A binder for this site has to satisfy exposed loop backbone, complement charges of both signs and cover hydrophobic side chains, all with one surface. The target is a helix-hairpin-helix DNA-binding motif class 1 domain-containing protein from Gammaproteobacteria, possibly a single domain of it, and the binder is a 92-residue minibinder. All structures and binding outcomes here are computed predictions, not measured results.

Target sequence: MGLCENSQQRDKVRRTSTLEGIAGVGAKRRQMLLNHFGGLQGVKSASIDELMKLNGISKSLAETIHEALNF

Starting binder: SEAMQERVAGIVTRRVRAVKAAAKQGVADVQQGKAKAEDVIRRTRRKIRRLKRYARRLQRKYRGDRRLVRFLAQTIQLLDAFLEDVKRVARQ

This is the structural model for those sequences.
Amino acid sequence: MGLCENSQQRDKVRRTSTLEGIAGVGAKRRQMLLNHFGGLQGVKSASIDELMKLNGISKSLAETIHEALNF
Amino acid sequence: SEAMQERVAGIVTRRVRAVKAAAKQGVADVQQGKAKAEDVIRRTRRKIRRLKRYARRLQRKYRGDRRLVRFLAQTIQLLDAFLEDVKRVARQ
């Protein structure tokens, strides 16, 4: 479906989004995510299940991260 | 607090995911001839308006939490863009 791939406005917003802008993701969680996944692109590519493998990352928080980075 | 941010953002995110899923199903129904584009657009617009009102209420309630307020503002902008995508795809 074209809903996920065709919004240039959503792409612009996503490009300005970082882990710093995600509610519930403070400095410690940001550092842990970047370290484990090898950078922001690794975190953006991670599935919800992969995010949840990290200590302290609940399903709710994983969904928040995934949605914020991949809206 | 980080825990509060996580809880509030989680609630909003689940609602965003539900709105998006319903809209994607509605567009699929239009493409299959099972629904009218304007009905799907109207339903989606209504759900987005309600979610934006909720998000704005949360911005006022938690106005001292700049990270949460910014997160909610970004969510509102993304919902507006998503509605425009729904209009475009449903009307193809």

The binder presents helices 1 and 3 to the target's Ile22 to Gly26 loop and to the stretch from Ser58 to Phe71. Each trial makes a change to the baseline, the best design so far.

Problem 1. Can a flexible methionine replace an aromatic ring in binder helix 3, through F82M?

Solution. The variant is strongly disfavored by the calculation, and the starting design remains the baseline. Binder Phe82 has no persistent contact with the target, yet with methionine the complex cannot be modelled reliably. The contacts do not explain this, though the ring may support the binder's own fold.

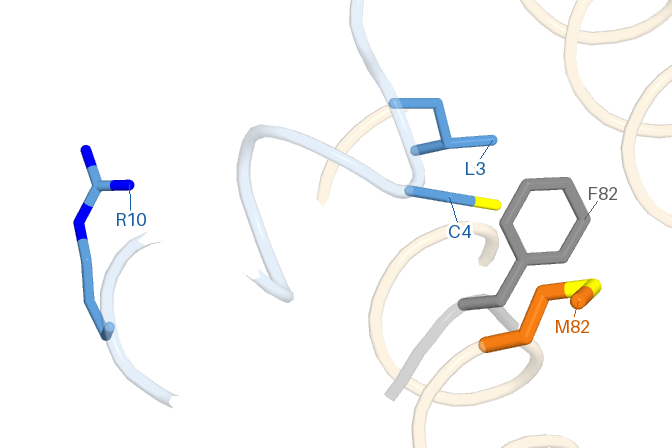
F82M, with the old side chain in gray, the new one in orange, and target Leu3, Cys4 and Arg10 in blue. Only one of the repeated predictions is pictured each time, with dashes for its possible hydrogen bonds; a bond that most other predictions lack is treated as absent in the text.

Problem 2. What does R88H do near the end of helix 3?

Solution. This design is expected to be a stronger binder and becomes the baseline. A long, positive side chain gives way to a shorter, mostly neutral ring. Neither engages the target steadily, so any benefit is presumably indirect.

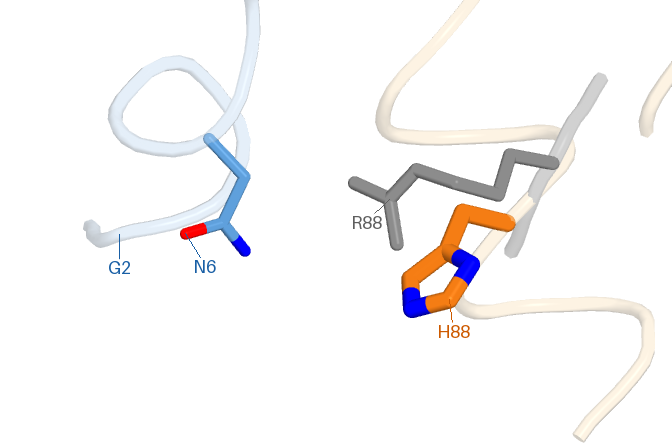
R88H, shown with target Gly2 and Asn6.

Problem 3. How does a larger hydrophobic residue fare in helix 3, with L78F?

Solution. It is predicted to bind far more weakly and is dropped. Binder Leu78 rests against target Val13 and Phe71, whereas the phenylalanine variant has no dependable placement on the target. A rigid ring may be too bulky for this space.

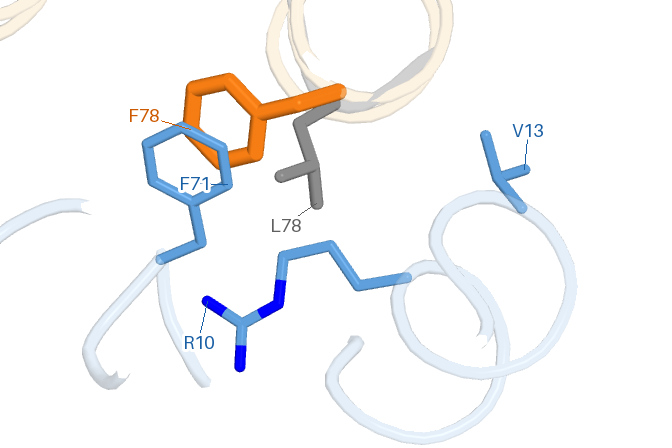
L78F, shown with target Arg10, Val13 and Phe71.

Problem 4. What if the same position takes a charge, with L78K?

Solution. The calculation favors the change, and Lys78 joins His88 in the baseline. Lysine gives up leucine's contact with target Val13 but still lies against target Phe71, and it adds a hydrogen bond to the backbone of target Ala68. Its slender, flexible chain probably supplies hydrophobic contact where a ring fits poorly, while its amine reaches a carbonyl oxygen.

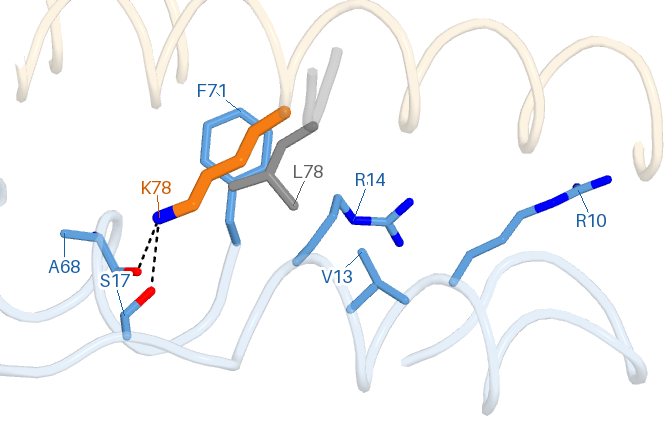
L78K, shown with target Arg10, Val13, Arg14, Ser17, Ala68 and Phe71.

Problem 5. Does exchanging one positive residue for another in helix 2, K61R, matter?

Solution. Predicted binding is about the same, so Lys61 stays. Neither side chain makes a lasting target contact, and the charge is conserved, which plausibly leaves the interface undisturbed.

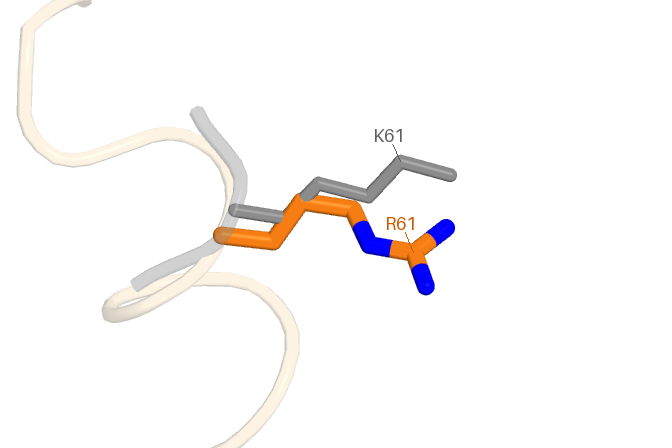
K61R, with no target residue near enough to draw.

Problem 6. What follows from R67Q, which puts a neutral amide in place of a positive group in helix 3?

Solution. The calculation has no clear preference, and the baseline keeps Arg67. That arginine hydrogen bonds to the backbone of target Glu20 and Val25 and touches Ala23, but it sits near the like-charged target Arg30. Glutamine keeps the bonds and the Ala23 contact, avoids the like-charge pairing and adds a bond to the backbone of target Ile22. These gains may be offset because a neutral donor attracts carbonyl oxygens less strongly than a charged one.

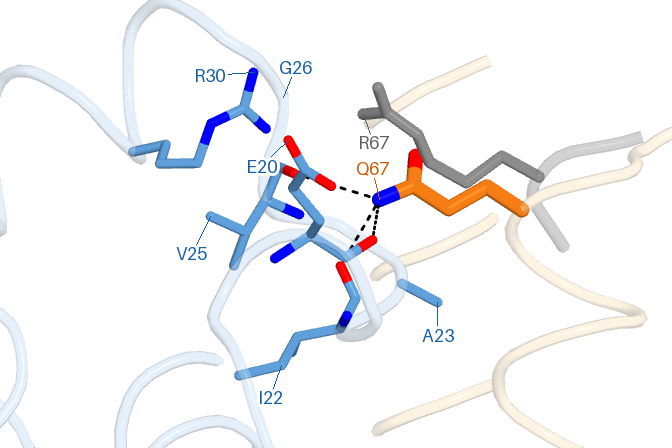
R67Q, shown with target Glu20, Ile22, Ala23, Val25, Gly26 and Arg30.

Problem 7. How does the design respond to K24E, a charge reversal in helix 1?

Solution. The variant is expected to be a weaker binder and is set aside. Binder Lys24 touches target Met1, while glutamate touches target Leu3 instead, and binder Phe82 gains a contact with target Phe71. These shifts do not clearly explain the loss. One possibility is that a negative charge is less welcome on a helix facing target Glu63 and Glu67.

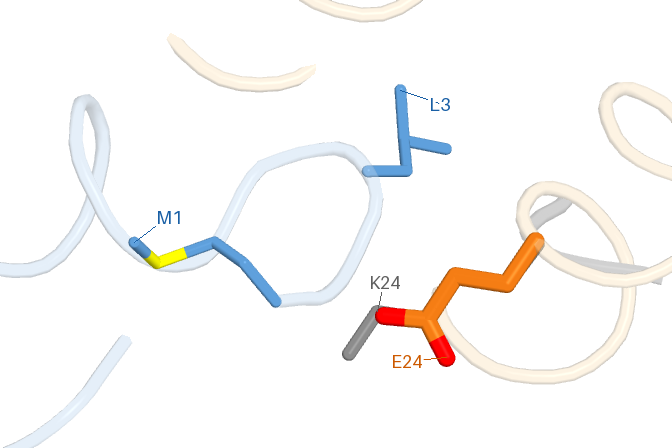
K24E, shown with target Met1 and Leu3.

Problem 8. What is the effect of adding a long, positive side chain to helix 1 through A18R?

Solution. The expected strength of binding hardly moves, and Ala18 is retained. Neither alanine nor arginine holds a contact with the target here, so the added length probably extends into solvent.

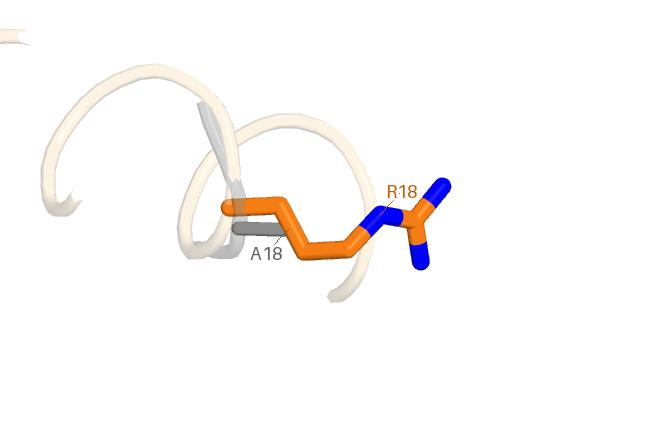
A18R, with no target residue within drawing range.

Problem 9. How does a small amide compare with histidine late in helix 3, in H88N?

Solution. The two are predicted to bind about equally, and His88 stays. Asparagine, like histidine, has no regular partner on the target. The earlier gain at this position may therefore owe more to removing arginine than to anything particular to histidine.

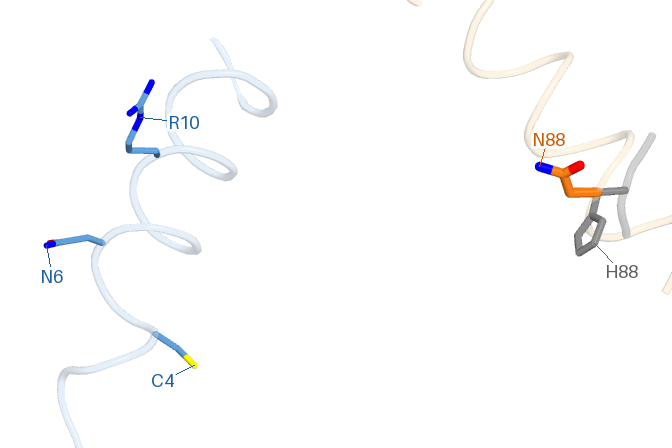
H88N, shown with target Cys4, Asn6 and Arg10.

Problem 10. Near the start of helix 1, what comes of the longer, charged side chain in Q5R?

Solution. Binding is predicted to be much weaker, so Gln5 remains. The glutamine lies against target Ala23 and hydrogen bonds to the backbone of target Gly24, while arginine only grazes both. Packing is also lost between binder Glu2 and target Arg29, and between binder Arg67 and target Ala23. Arginine seems to fit this loop poorly enough to unsettle nearby contacts.

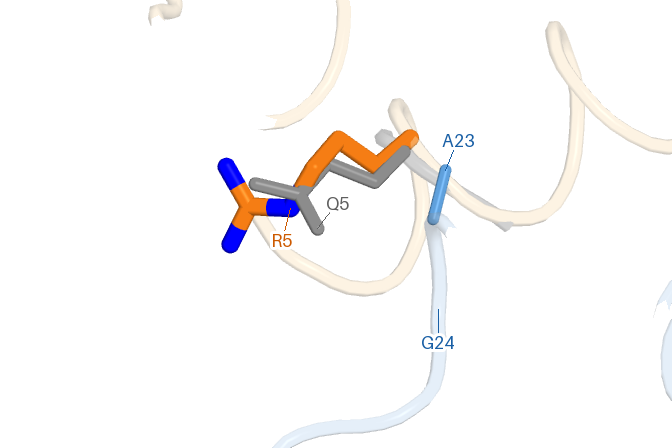
Q5R, shown with target Ala23 and Gly24.

Problem 11. Does an unbranched hydrophobic residue of similar size, L68M in helix 3, make a difference?

Solution. The calculation rates it level with the baseline, which keeps Leu68. Both residues only brush target Ala23. Binder Arg67 loses its bond to the backbone of target Glu20 but gains contact with target Ile22, and binder Arg70 now meets target Gly21. These small trades may cancel.

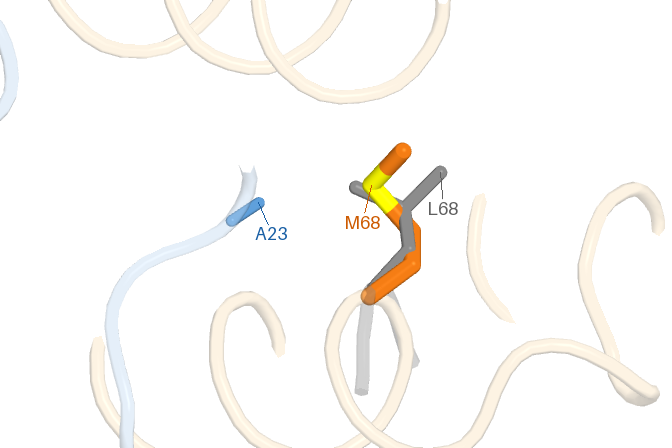
L68M, shown with target Ala23.

Problem 12. What happens when R67K exchanges a broad guanidinium group for a compact amine?

Solution. The design is predicted to bind more tightly, and Lys67 enters the baseline. Lysine hydrogen bonds to the target backbone at Ile22 as well as Glu20 and Val25, and its packing moves from target Ala23 to Gly21. The close approach to positive target Arg30 disappears. Glutamine reaches the same backbone groups without a predicted gain, which suggests that the advantage lies in seating a compact positive charge among the loop's carbonyl oxygens.

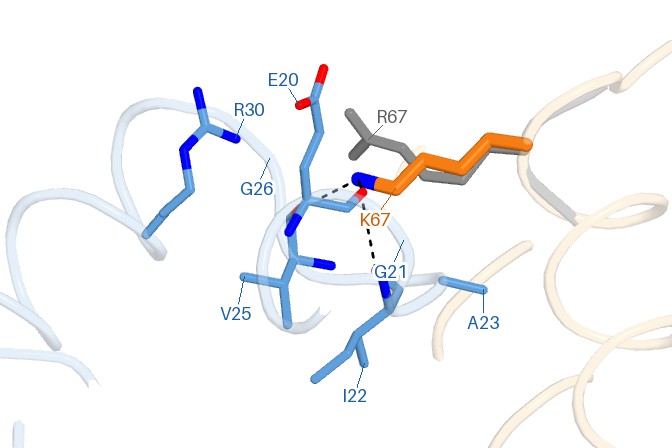
R67K, shown with target Glu20, Gly21, Ile22, Ala23, Val25, Gly26 and Arg30.

Problem 13. How does a short polar side chain perform early in helix 1, with Q5S?

Solution. The change is heavily disfavored by the calculation and is not kept. Serine makes only glancing contact with target Ala23 and Gly24, losing glutamine's packing and hydrogen bond. Binder Glu2 stops packing against target Arg29, and binder Thr13 loses its bond to target Thr64, although binder Lys20 gains one to the backbone of target Phe71. With both arginine and serine disfavored, glutamine's reach and amide group appear well matched to this loop.

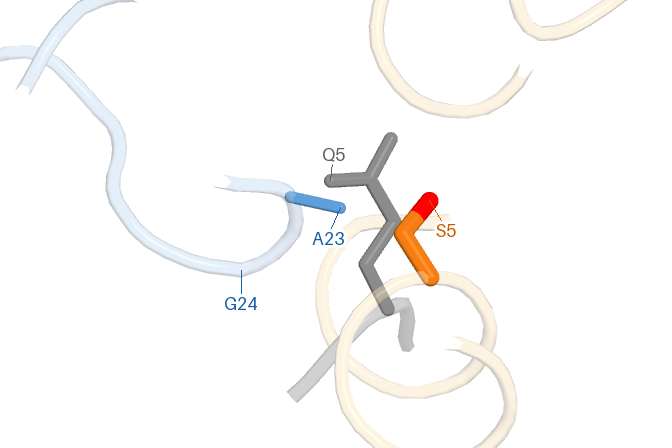
Q5S, shown with target Ala23 and Gly24.

Problem 14. What does trimming a helix 3 side chain to a methyl group, L68A, do?

Solution. A much weaker binder is expected, and Leu68 stays. Alanine skims target Ala23 just as leucine does, but the hydrogen bond between binder Thr13 and target Thr64 is lost. Since methionine is tolerated, hydrophobic bulk here may brace the binder's helices in their binding arrangement.

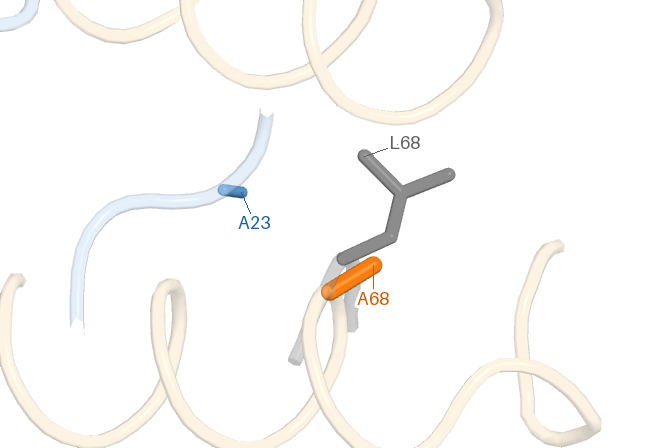
L68A, shown with target Ala23.

Problem 15. Can a neutral aromatic residue stand in for arginine in helix 1, through R14Y?

Solution. The calculation disfavors it by a wide margin, leaving the baseline as it is. Binder Arg14 forms a salt bridge with target Glu63, despite lying near positive target Lys59. Tyrosine cannot form that ion pair, and no reliable complex emerges for the variant. The salt bridge probably outweighs the nearby repulsion, though the ring may also fit badly.

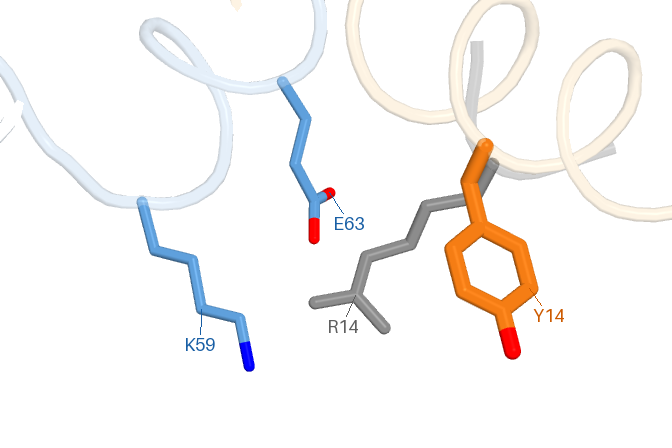
R14Y laid onto the earlier design's pose, with target Lys59 and Glu63.

Problem 16. One helical turn further along, what is the result of R17N?

Solution. The variant is predicted to bind far more weakly, so Arg17 is kept. The arginine stretches across target Glu63 and Glu67, while the asparagine variant's binding position is uncertain. Shorter reach, loss of positive charge beside an acidic patch and asparagine's low helix propensity could each contribute.

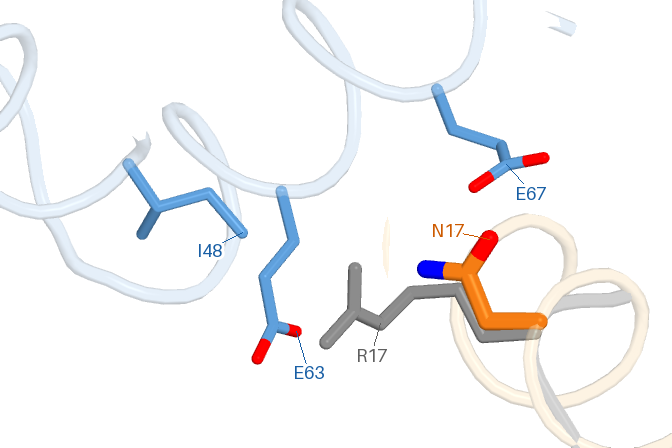
R17N laid onto the earlier design's pose, with target Ile48, Glu63 and Glu67.

Problem 17. How does the binder fare with a smaller, branched hydrophobic residue in helix 3, F71V?

Solution. It is expected to be a far weaker binder, and the change is dropped. Binder Phe71 spans target Ile22, Ala23 and Thr64, linking the loop to the neighbouring helix, whereas valine reaches only Ala23. Binder Arg17 also loses contact with target Glu63 and Glu67, as does binder Leu79 with target Phe71. The ring appears to help seat both binding helices.

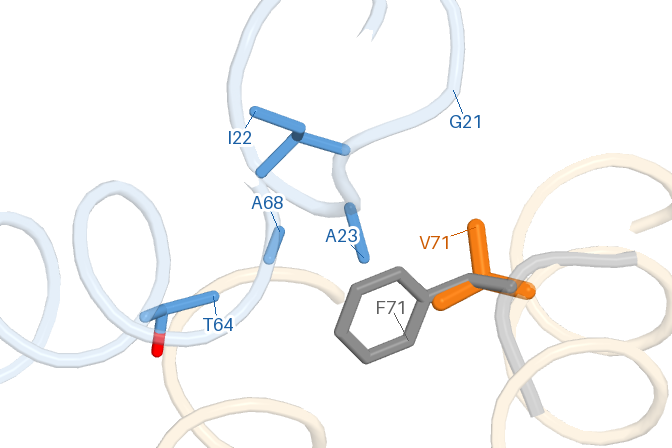
F71V, shown with target Gly21, Ile22, Ala23, Thr64 and Ala68.

The best design of the series carries R67K/L78K/R88H. It is predicted to bind far more tightly than the start, and its interface is modelled with confidence.

Final binder: SEAMQERVAGIVTRRVRAVKAAAKQGVADVQQGKAKAEDVIRRTRRKIRRLKRYARRLQRKYRGDRKLVRFLAQTIQKLDAFLEDVKHVARQ

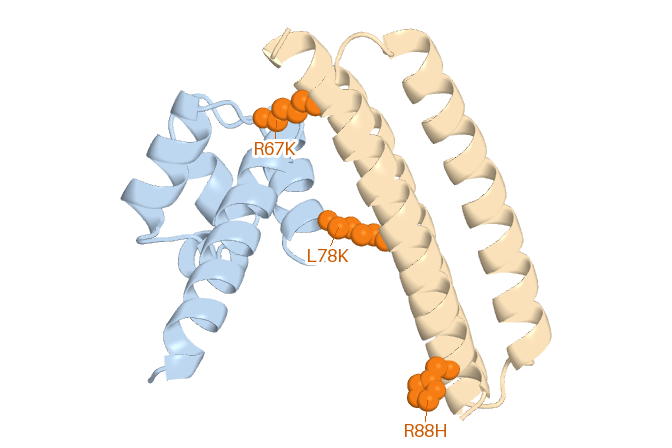
The final complex, with the target in pale blue, the binder in pale orange and the side chains that differ from the start as orange spheres.

The predictions favor a binder that offers well-placed hydrogen bonds to this target's backbone. Binder Lys67 serves target Glu20, Ile22 and Val25, binder Gln5 serves target Gly24, and binder Lys78 reaches target Ala68 while lying against target Phe71. They also favor the binder's Phe71 ring between loop and helix, and its long, positive Arg14 and Arg17 over the acidic patch of target Glu63 and Glu67.

The modelled interface also includes positions left untested. Binder Glu2 and Glu6 pair with target Arg29, binder Lys20 pairs with target Glu67, binder Thr13 bonds to target Thr64, and binder Val16 and Leu79 cover target Phe71.

On the binder, the calculations argue against arginine or serine at position 5, a small side chain at 71, phenylalanine at 78, glutamate at 24 and arginine at 88. They also favor keeping hydrophobic bulk at 68 and the ring at 82, even though those residues make little direct contact with the target.